Mutating a nanobody against the SIS domain of MurR

The surface this nanobody covers is mostly helical, bordered by strand and loop residues, and it mixes small nonpolar side chains with glutamines and charged groups. It belongs to the SIS domain of the HTH-type transcriptional regulator MurR from Shigella flexneri serotype 5b.

Target sequence: IIEVISKAPFIQITGLGGSALVGRDLSFKLMKIGYRVACEADTHVQATVSQALKKGDVQIAISYSGSKKEIVLCAEAARKQGATVIAITSLADSPLRRLAHFTLDTVSGETEWRSSSMSTRTAQNSVTDLLFVGLVQHQ

Starting nanobody sequence: QVQLQESGGGLVEAGGSLRLSCLGSGLTLRNYAVGWFRQAPGKEREFVASISAYRDITNYADSVKGRFTISRDNAKNTVYLQMSSLKPEDTAVYYCAGFSRTRGLVWGQGTQVTVSS

Structure prediction before any mutation:
């Protein structure tokens, strides 16, 4: 995965709700080390951006369920453009997981009763932080 | 100066047709994915149609499928939205937005479409 991202001329990060916040954090970190990254907040705009991708580009799709229609549409668009799709998603089978060329699994600490969305975001941030560290070390 | 300019909006009777244009200035729209969006008073902006960069892969919102057609004329540096069988619920300000890998996201200023019954 690190090798594929490190060679990408352009990276798009997609996500909805809390996953969008995780995506914006990752986009900022990647831009600081020299990557060209788009991470748009509006999911309809994300779909348009996905249609500007080309072979060699990477889409990093962040969705715990992997079933959010808007994120799946972005991944489909990226695939049609010839881009590589990397999913950050749960272990469960999903449309996003089936579309992805590579998958980074999130395992949420589900012992918290009050906010599974906060637990999910923490797990996603752990994955994106490890990805970032790996990319820094690869340089 | 890099811009997108919409034109072709106006008042039309239900069942009528309009063609919107999204003209690029200072940019080459061939390299852009272009989307049309609309916003009616008191509603959130919604996706209408898009056409991919380099290839003419199109997508449409379910509410406009079969009635609207997006197309590109690279020689004129223009993207069109052909709207047919217009309904009063199509009344909105229509925006084009373009995205390229080198320039990022660019929005037009919008054009009003009003469909009377």
């Amino acid at each position: 995965i690190i090798e594929v991202i490190s060679k990408a001329p352009f990276i798009q990060i997609t996500g909805l709700g809390g996953s969008a916040l995780v995506g914006r954090d990752l986009s900022f970190k990647l831009m600081k080390i020299g990557y060209r990254v788009a991470c748009e907040a509006d999911t309809h705009v994300q779909a348009t951006v996905s249609q500007a991708l080309k072979k060699g580009d990477v889409q990093i799709a962040i969705s715990y369920s992997g079933s959010k229609k808007e994120i799946v549409l972005c991944a489909e668009a990226a695939r049609k453009q010839g881009a590589t799709v990397i999913a950050i998603t749960s272990l469960a089978d999903s449309p996003l997981r089936r579309l992805a060329h590579f998958t980074l699994d999130t395992v949420s600490g589900e012992t918290e009763w009050r906010s599974s969305s906060m637990s999910t975001r923490t797990a996603q941030n752990s994955v994106t932080d490890l990805l970032f560290v790996g990319l820094v070390q690869h340089q | 100066q890099v811009q997108l300019q919409e034109s072709g909006g106006g008042l039309v009777e239900a069942g009528g047709s309009l063609r919107l244009s999204c003209l690029g200035s200072g940019l080459t729209l061939r390299n852009y994915a272009v989307g049309w969006f609309r916003q009616a008073p008191g509603k959130e902006r919604e996706f209408v149609a898009s056409i991919s960069a380099y290839r003419d892969i199109t997508n449409y919102a379910d509410s406009v499928k079969g009635r609207f057609t997006i197309s590109r004329d690279n020689a004129k540096n223009t993207v069109y939205l052909q709207m047919s069988s217009l309904k009063p619920e199509d009344t909105a300000v229509y925006y084009c937005a373009g995205f390229s890998r080198t320039r990022g996201l660019v929005w037009g200023q919008g054009t009003q479409v009003t469909v009377s019954s």

All structures and effects on binding here are computed, not measured. Residues are numbered sequentially along each chain, without an antibody numbering scheme. Each round mutates the incumbent, meaning the best design so far, and is compared with it.

Would R55L and N59Y, both in the binder's CDR2 loop, be a gain or a loss for binding? A predicted gain, and the pair is carried forward. Arg55 hydrogen bonds to the backbone of target Lys80, whereas Leu55 rests against target Gln81. Asn59 only grazes target Gln51, whereas Tyr59 packs against it. The new packing may outweigh the losses, which include a hydrogen bond from the binder's Ile57 backbone to Gln51, but neither mutation can be credited alone.

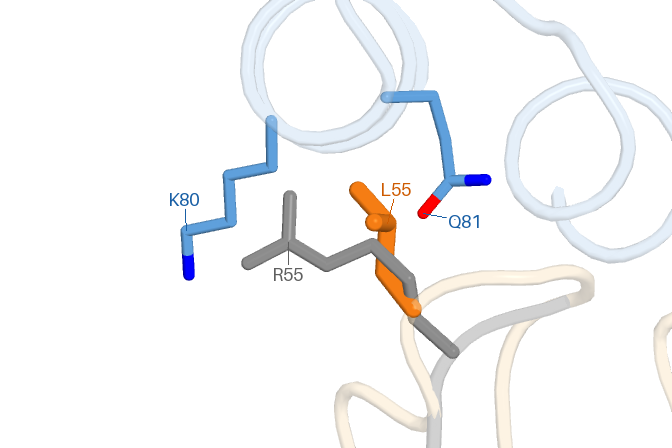
R55L beside target Lys80 and Gln81, with the old side chain in gray, the new one in orange and target residues in blue. Only one of the repeated predictions is pictured each time, with dashes for its possible hydrogen bonds; the description keeps to bonds found in a majority of the models.

Assume A53M is introduced in CDR2. Is binding predicted to drop? Yes, it is. Like alanine, Met53 touches target Ala52 and bonds backbone to backbone with target Gln51, but its backbone hydrogen bond to target Gln81 is missing. Binder Tyr54 also leaves target Lys54. The longer side chain probably shifts the loop, and new contacts at binder Ile57 and Tyr59 do not compensate.

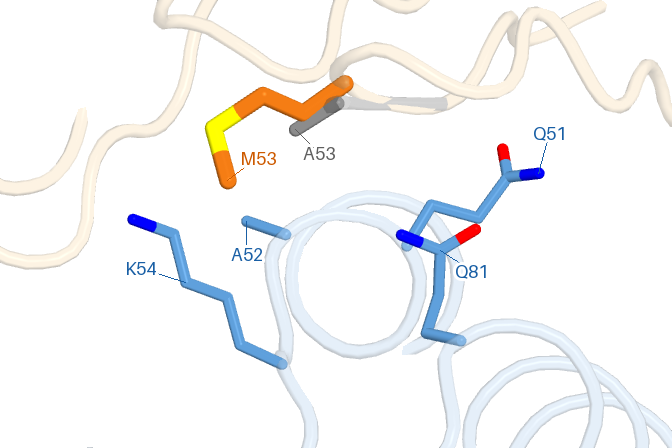
A53M with target Gln51, Ala52, Lys54 and Gln81.

Suppose someone swaps in Y54M, next along the loop. Would that be an upgrade? No, a predicted downgrade. Tyr54 lies against target Lys54, while methionine finds no lasting partner, and binder Ala53 loses its hydrogen bond to target Gln81. A flat ring may suit the lysine's hydrocarbon stem better than a flexible chain does.

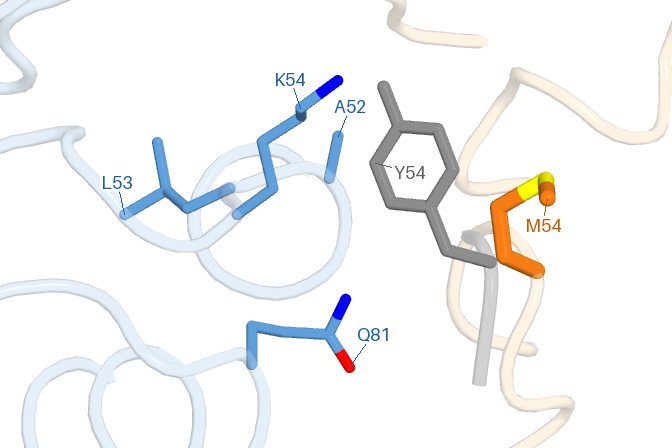
Y54M with target Ala52, Leu53, Lys54 and Gln81.

Would L55V with Y59H, in CDR2, be a gain or a loss? A computed loss. Valine hardly reaches target Gln81, where leucine packs, and histidine only brushes target Gln51 and Lys80, giving up tyrosine's fuller contact with Gln51. Despite contacts gained elsewhere, reach seems to matter at one or both positions.

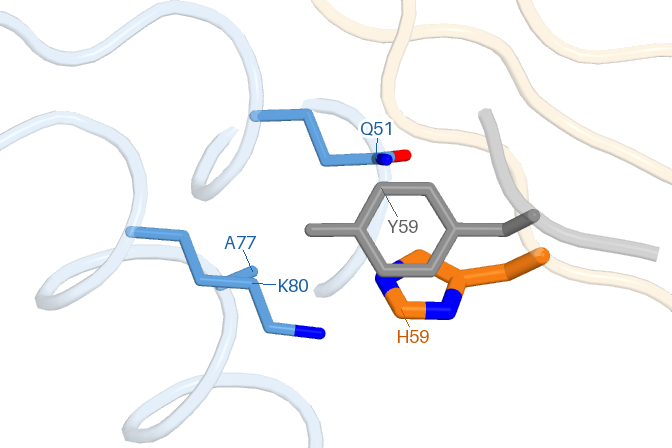
Y59H with target Gln51, Ala77 and Lys80.

Assume I57F enters CDR2 and R101K enters CDR3. Is binding expected to fall? Yes, it is expected to fall. Phe57 meets target Lys80 as isoleucine does. Lys101 keeps arginine's salt bridge to target Asp57, its backbone hydrogen bond to target Arg36 and its contact with target Phe10. However, it stops packing against target Lys54 while staying near that positive charge. This may be the cost, though the bulkier Phe57 could contribute.

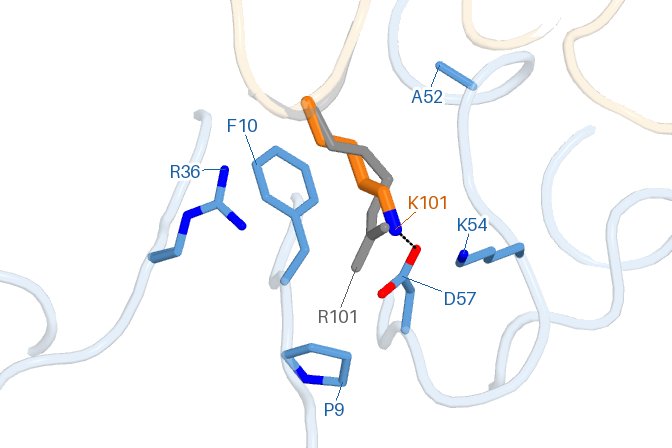
R101K with target Phe10, Arg36, Lys54 and Asp57.

Suppose CDR2 takes I51T and S52L. Is that an upgrade? No, a large predicted downgrade. In the incumbent, binder Ile51 skims target Gln51, while binder Ser52 sits against that glutamine and hydrogen bonds to target Gln81. The variant cannot be placed reliably, so its contacts are unknown. Leucine lacks serine's hydroxyl and may crowd the site, and threonine may support the loop less well.

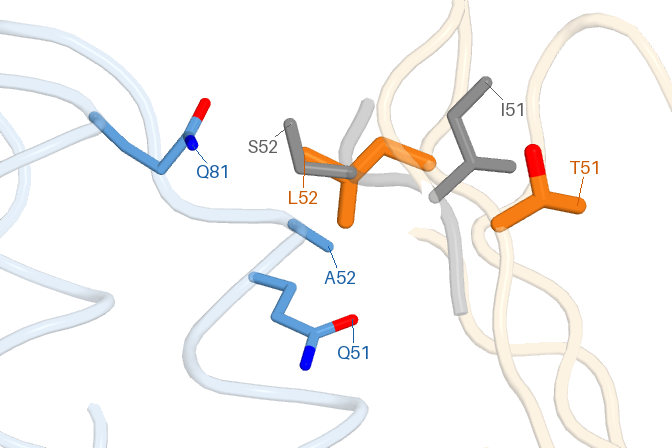
S52L and I51T with target Gln51, Ala52 and Gln81.

Would A53V in CDR2, paired with R101K in CDR3, be a gain or a loss? A predicted loss. As with methionine, valine at 53 comes without the hydrogen bond to target Gln81, and binder Tyr54 parts from target Lys54. Lys101 retains the salt bridge to target Asp57 but no longer packs against it or Lys54. The echo of A53M suggests that position 53 has little room, although either mutation could be responsible.

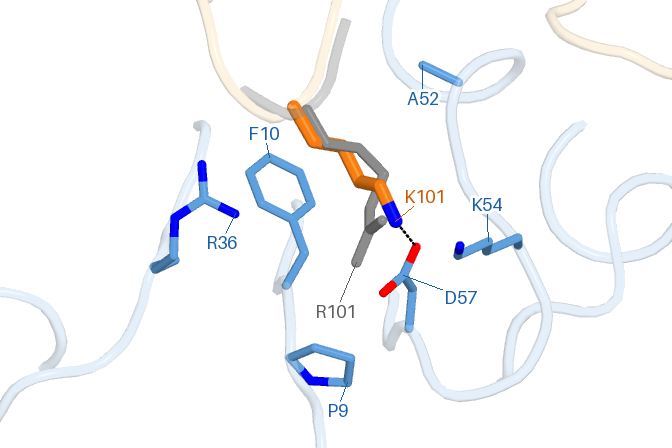
R101K among target Pro9, Phe10, Arg36, Lys54 and Asp57.

Assume S50V is made alone, at the start of CDR2. Is binding predicted to drop? Yes, sharply. Ser50 hydrogen bonds to target Gln51, and with valine there the nanobody has no dependable modelled position. Valine's side chain is branched and cannot form that bond, so lost polarity, added bulk or both are likely causes.

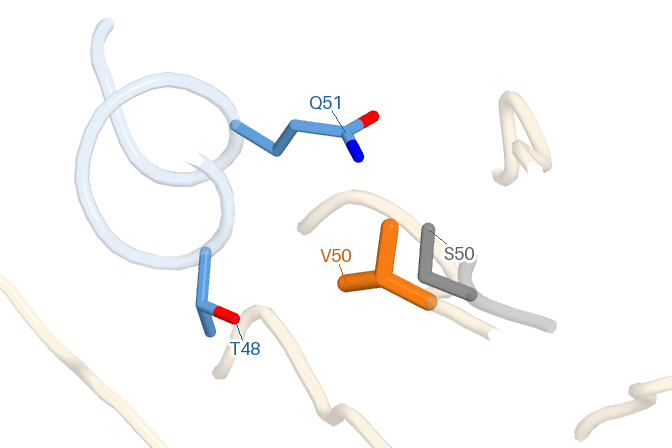
S50V with target Thr48 and Gln51.

Suppose someone puts A53H in CDR2 and F99N in CDR3. Would binding improve? No, it is predicted to be far worse. Ala53 fits against target Ala52, and Phe99 covers a nonpolar patch formed by target Phe10, Val49 and Ala52. No trustworthy arrangement emerges for the variant. Histidine may be too large and asparagine too small and polar, but their effects cannot be separated.

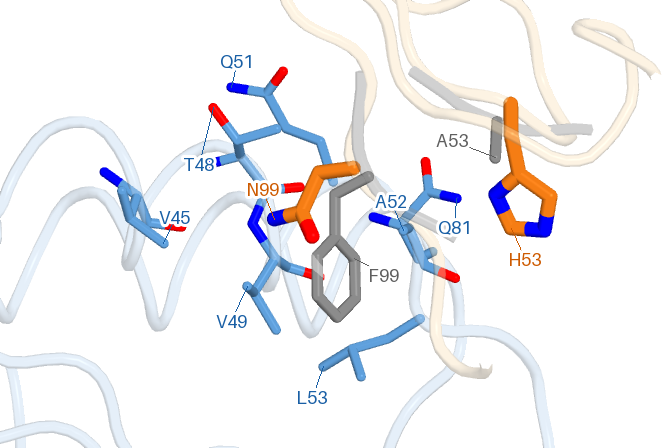
F99N and A53H laid onto the incumbent's pose, with target Val49, Gln51, Ala52 and Gln81.

Would S50Y and I51E, neighbors in CDR2, be a gain or a loss? A large computed loss. The variant's placement is too uncertain to read contacts from. Tyrosine puts a big ring where serine bonds to target Gln51, and glutamate puts a charge where isoleucine probably supports the nanobody's own fold. Either could disturb the fit.

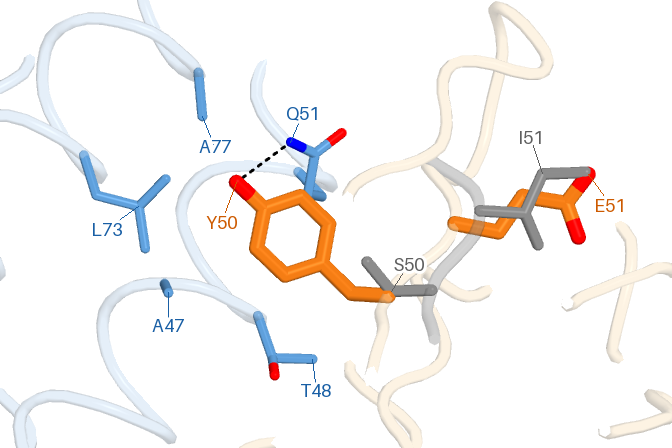
S50Y and I51E with target Ala47, Thr48, Gln51, Leu73 and Ala77.

Assume I51Y in CDR2 comes with R101N in CDR3. Is binding expected to weaken? Yes, greatly, and no convincing complex is predicted. Asparagine is short and neutral, so it cannot reproduce arginine's salt bridge to target Asp57. Binder Ile51 scarcely meets the target, so any harm from tyrosine there may be indirect.

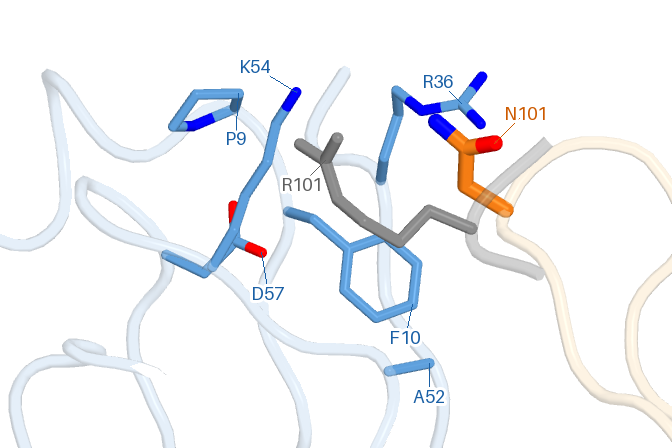
R101N laid onto the incumbent's pose, with target Phe10, Arg36, Lys54 and Asp57.

Suppose R101N is paired with Y59N in CDR2. Would that be an upgrade? No, a steep predicted downgrade. The pair removes both the ring that lies on target Gln51 and the charge that pairs with target Asp57, and the binding geometry is left unresolved. The starting design forms a modelled interface with Asn59, which casts suspicion on R101N without isolating it.

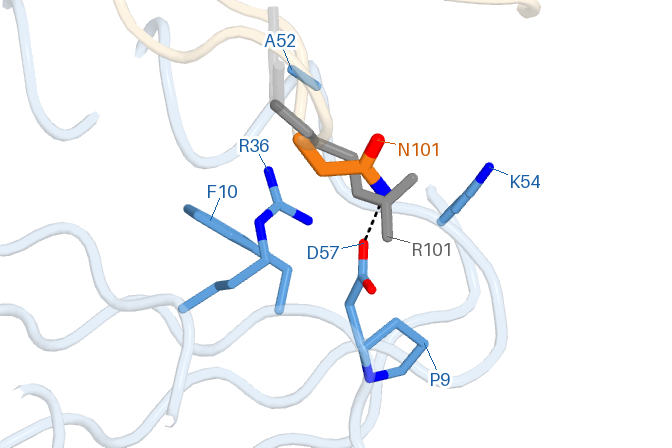
R101N near target Phe10, Arg36, Ala52, Lys54 and Asp57.

Would G35P, in CDR1, be a gain or a loss? A predicted gain, and this variant becomes the incumbent. Gly35 has no consistent contact with the target, while the proline ring packs against target Thr48, with the other contacts preserved. Proline plausibly fills a small gap, and it may also stiffen the backbone.

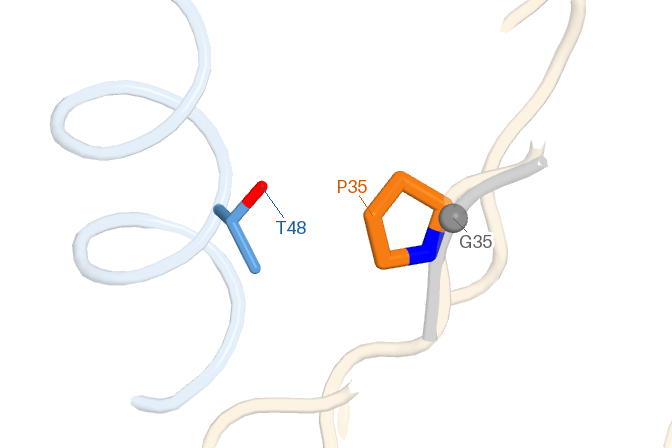
G35P with target Thr48.

Assume S52K and L55F are introduced in CDR2. Is binding predicted to drop? Yes, by a wide margin. Both original residues meet target Gln81, Ser52 through a hydrogen bond and Leu55 through packing, and the variant has no reliable fit to compare. As in the S52L round, a long side chain replaces a closely fitted serine, though Phe55 may share the blame.

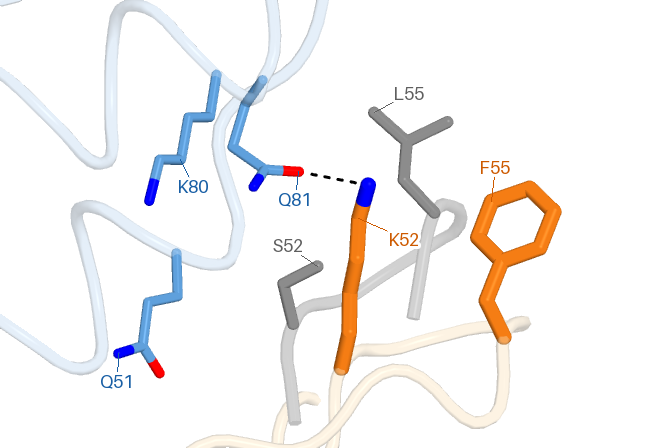
S52K and L55F with target Gln51, Lys80 and Gln81.

Suppose someone swaps S50D into CDR2. Would that be an upgrade? No, a predicted downgrade. Aspartate keeps serine's hydrogen bond to target Gln51, and binder Arg101 adds packing against target Asp57, so the contacts do not explain the result. One possibility is the cost of partly burying a charge.

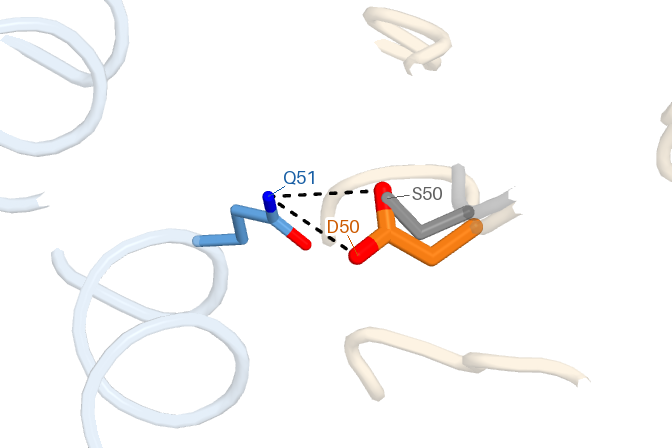
S50D with target Gln51.

The best design overall carries G35P, R55L and N59Y. It is predicted to bind far better than the starting nanobody, with moderate confidence in its modelled interface.

Final sequence: QVQLQESGGGLVEAGGSLRLSCLGSGLTLRNYAVPWFRQAPGKEREFVASISAYLDITYYADSVKGRFTISRDNAKNTVYLQMSSLKPEDTAVYYCAGFSRTRGLVWGQGTQVTVSS

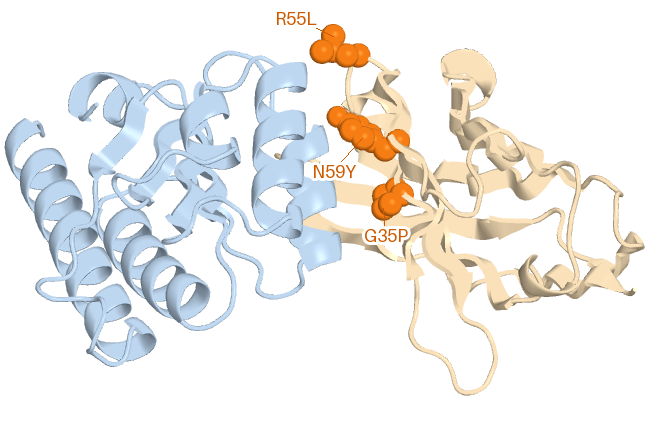
The whole final complex, with the target in pale blue, the binder in pale orange and the side chains of binder Pro35, Leu55 and Tyr59 as orange spheres.

What does this target want from a binder? The predictions favor a CDR2 fitted closely around target Gln51 and Gln81, with small, neutral hydrogen bonding residues at binder positions 50 and 52 and an alanine at 53. Around them, they favor larger side chains for packing: binder Tyr54 on target Lys54, Leu55 on target Gln81, Ile57 on target Lys80 and Tyr59 on target Gln51. In CDR1 they favor a compact Pro35, which joins Ala33 against target Thr48. In CDR3 they favor keeping aromatic Phe99 on the nonpolar patch and long, positive Arg101 beside target Asp57.

Single mutations argue against valine or aspartate at binder position 50 and methionine at 53 or 54. The predictions also discourage replacing Ile51, enlarging Ser52, shrinking Leu55 or Tyr59, making position 99 polar and shortening or neutralizing Arg101, but these cautions rest on paired mutations and are less certain.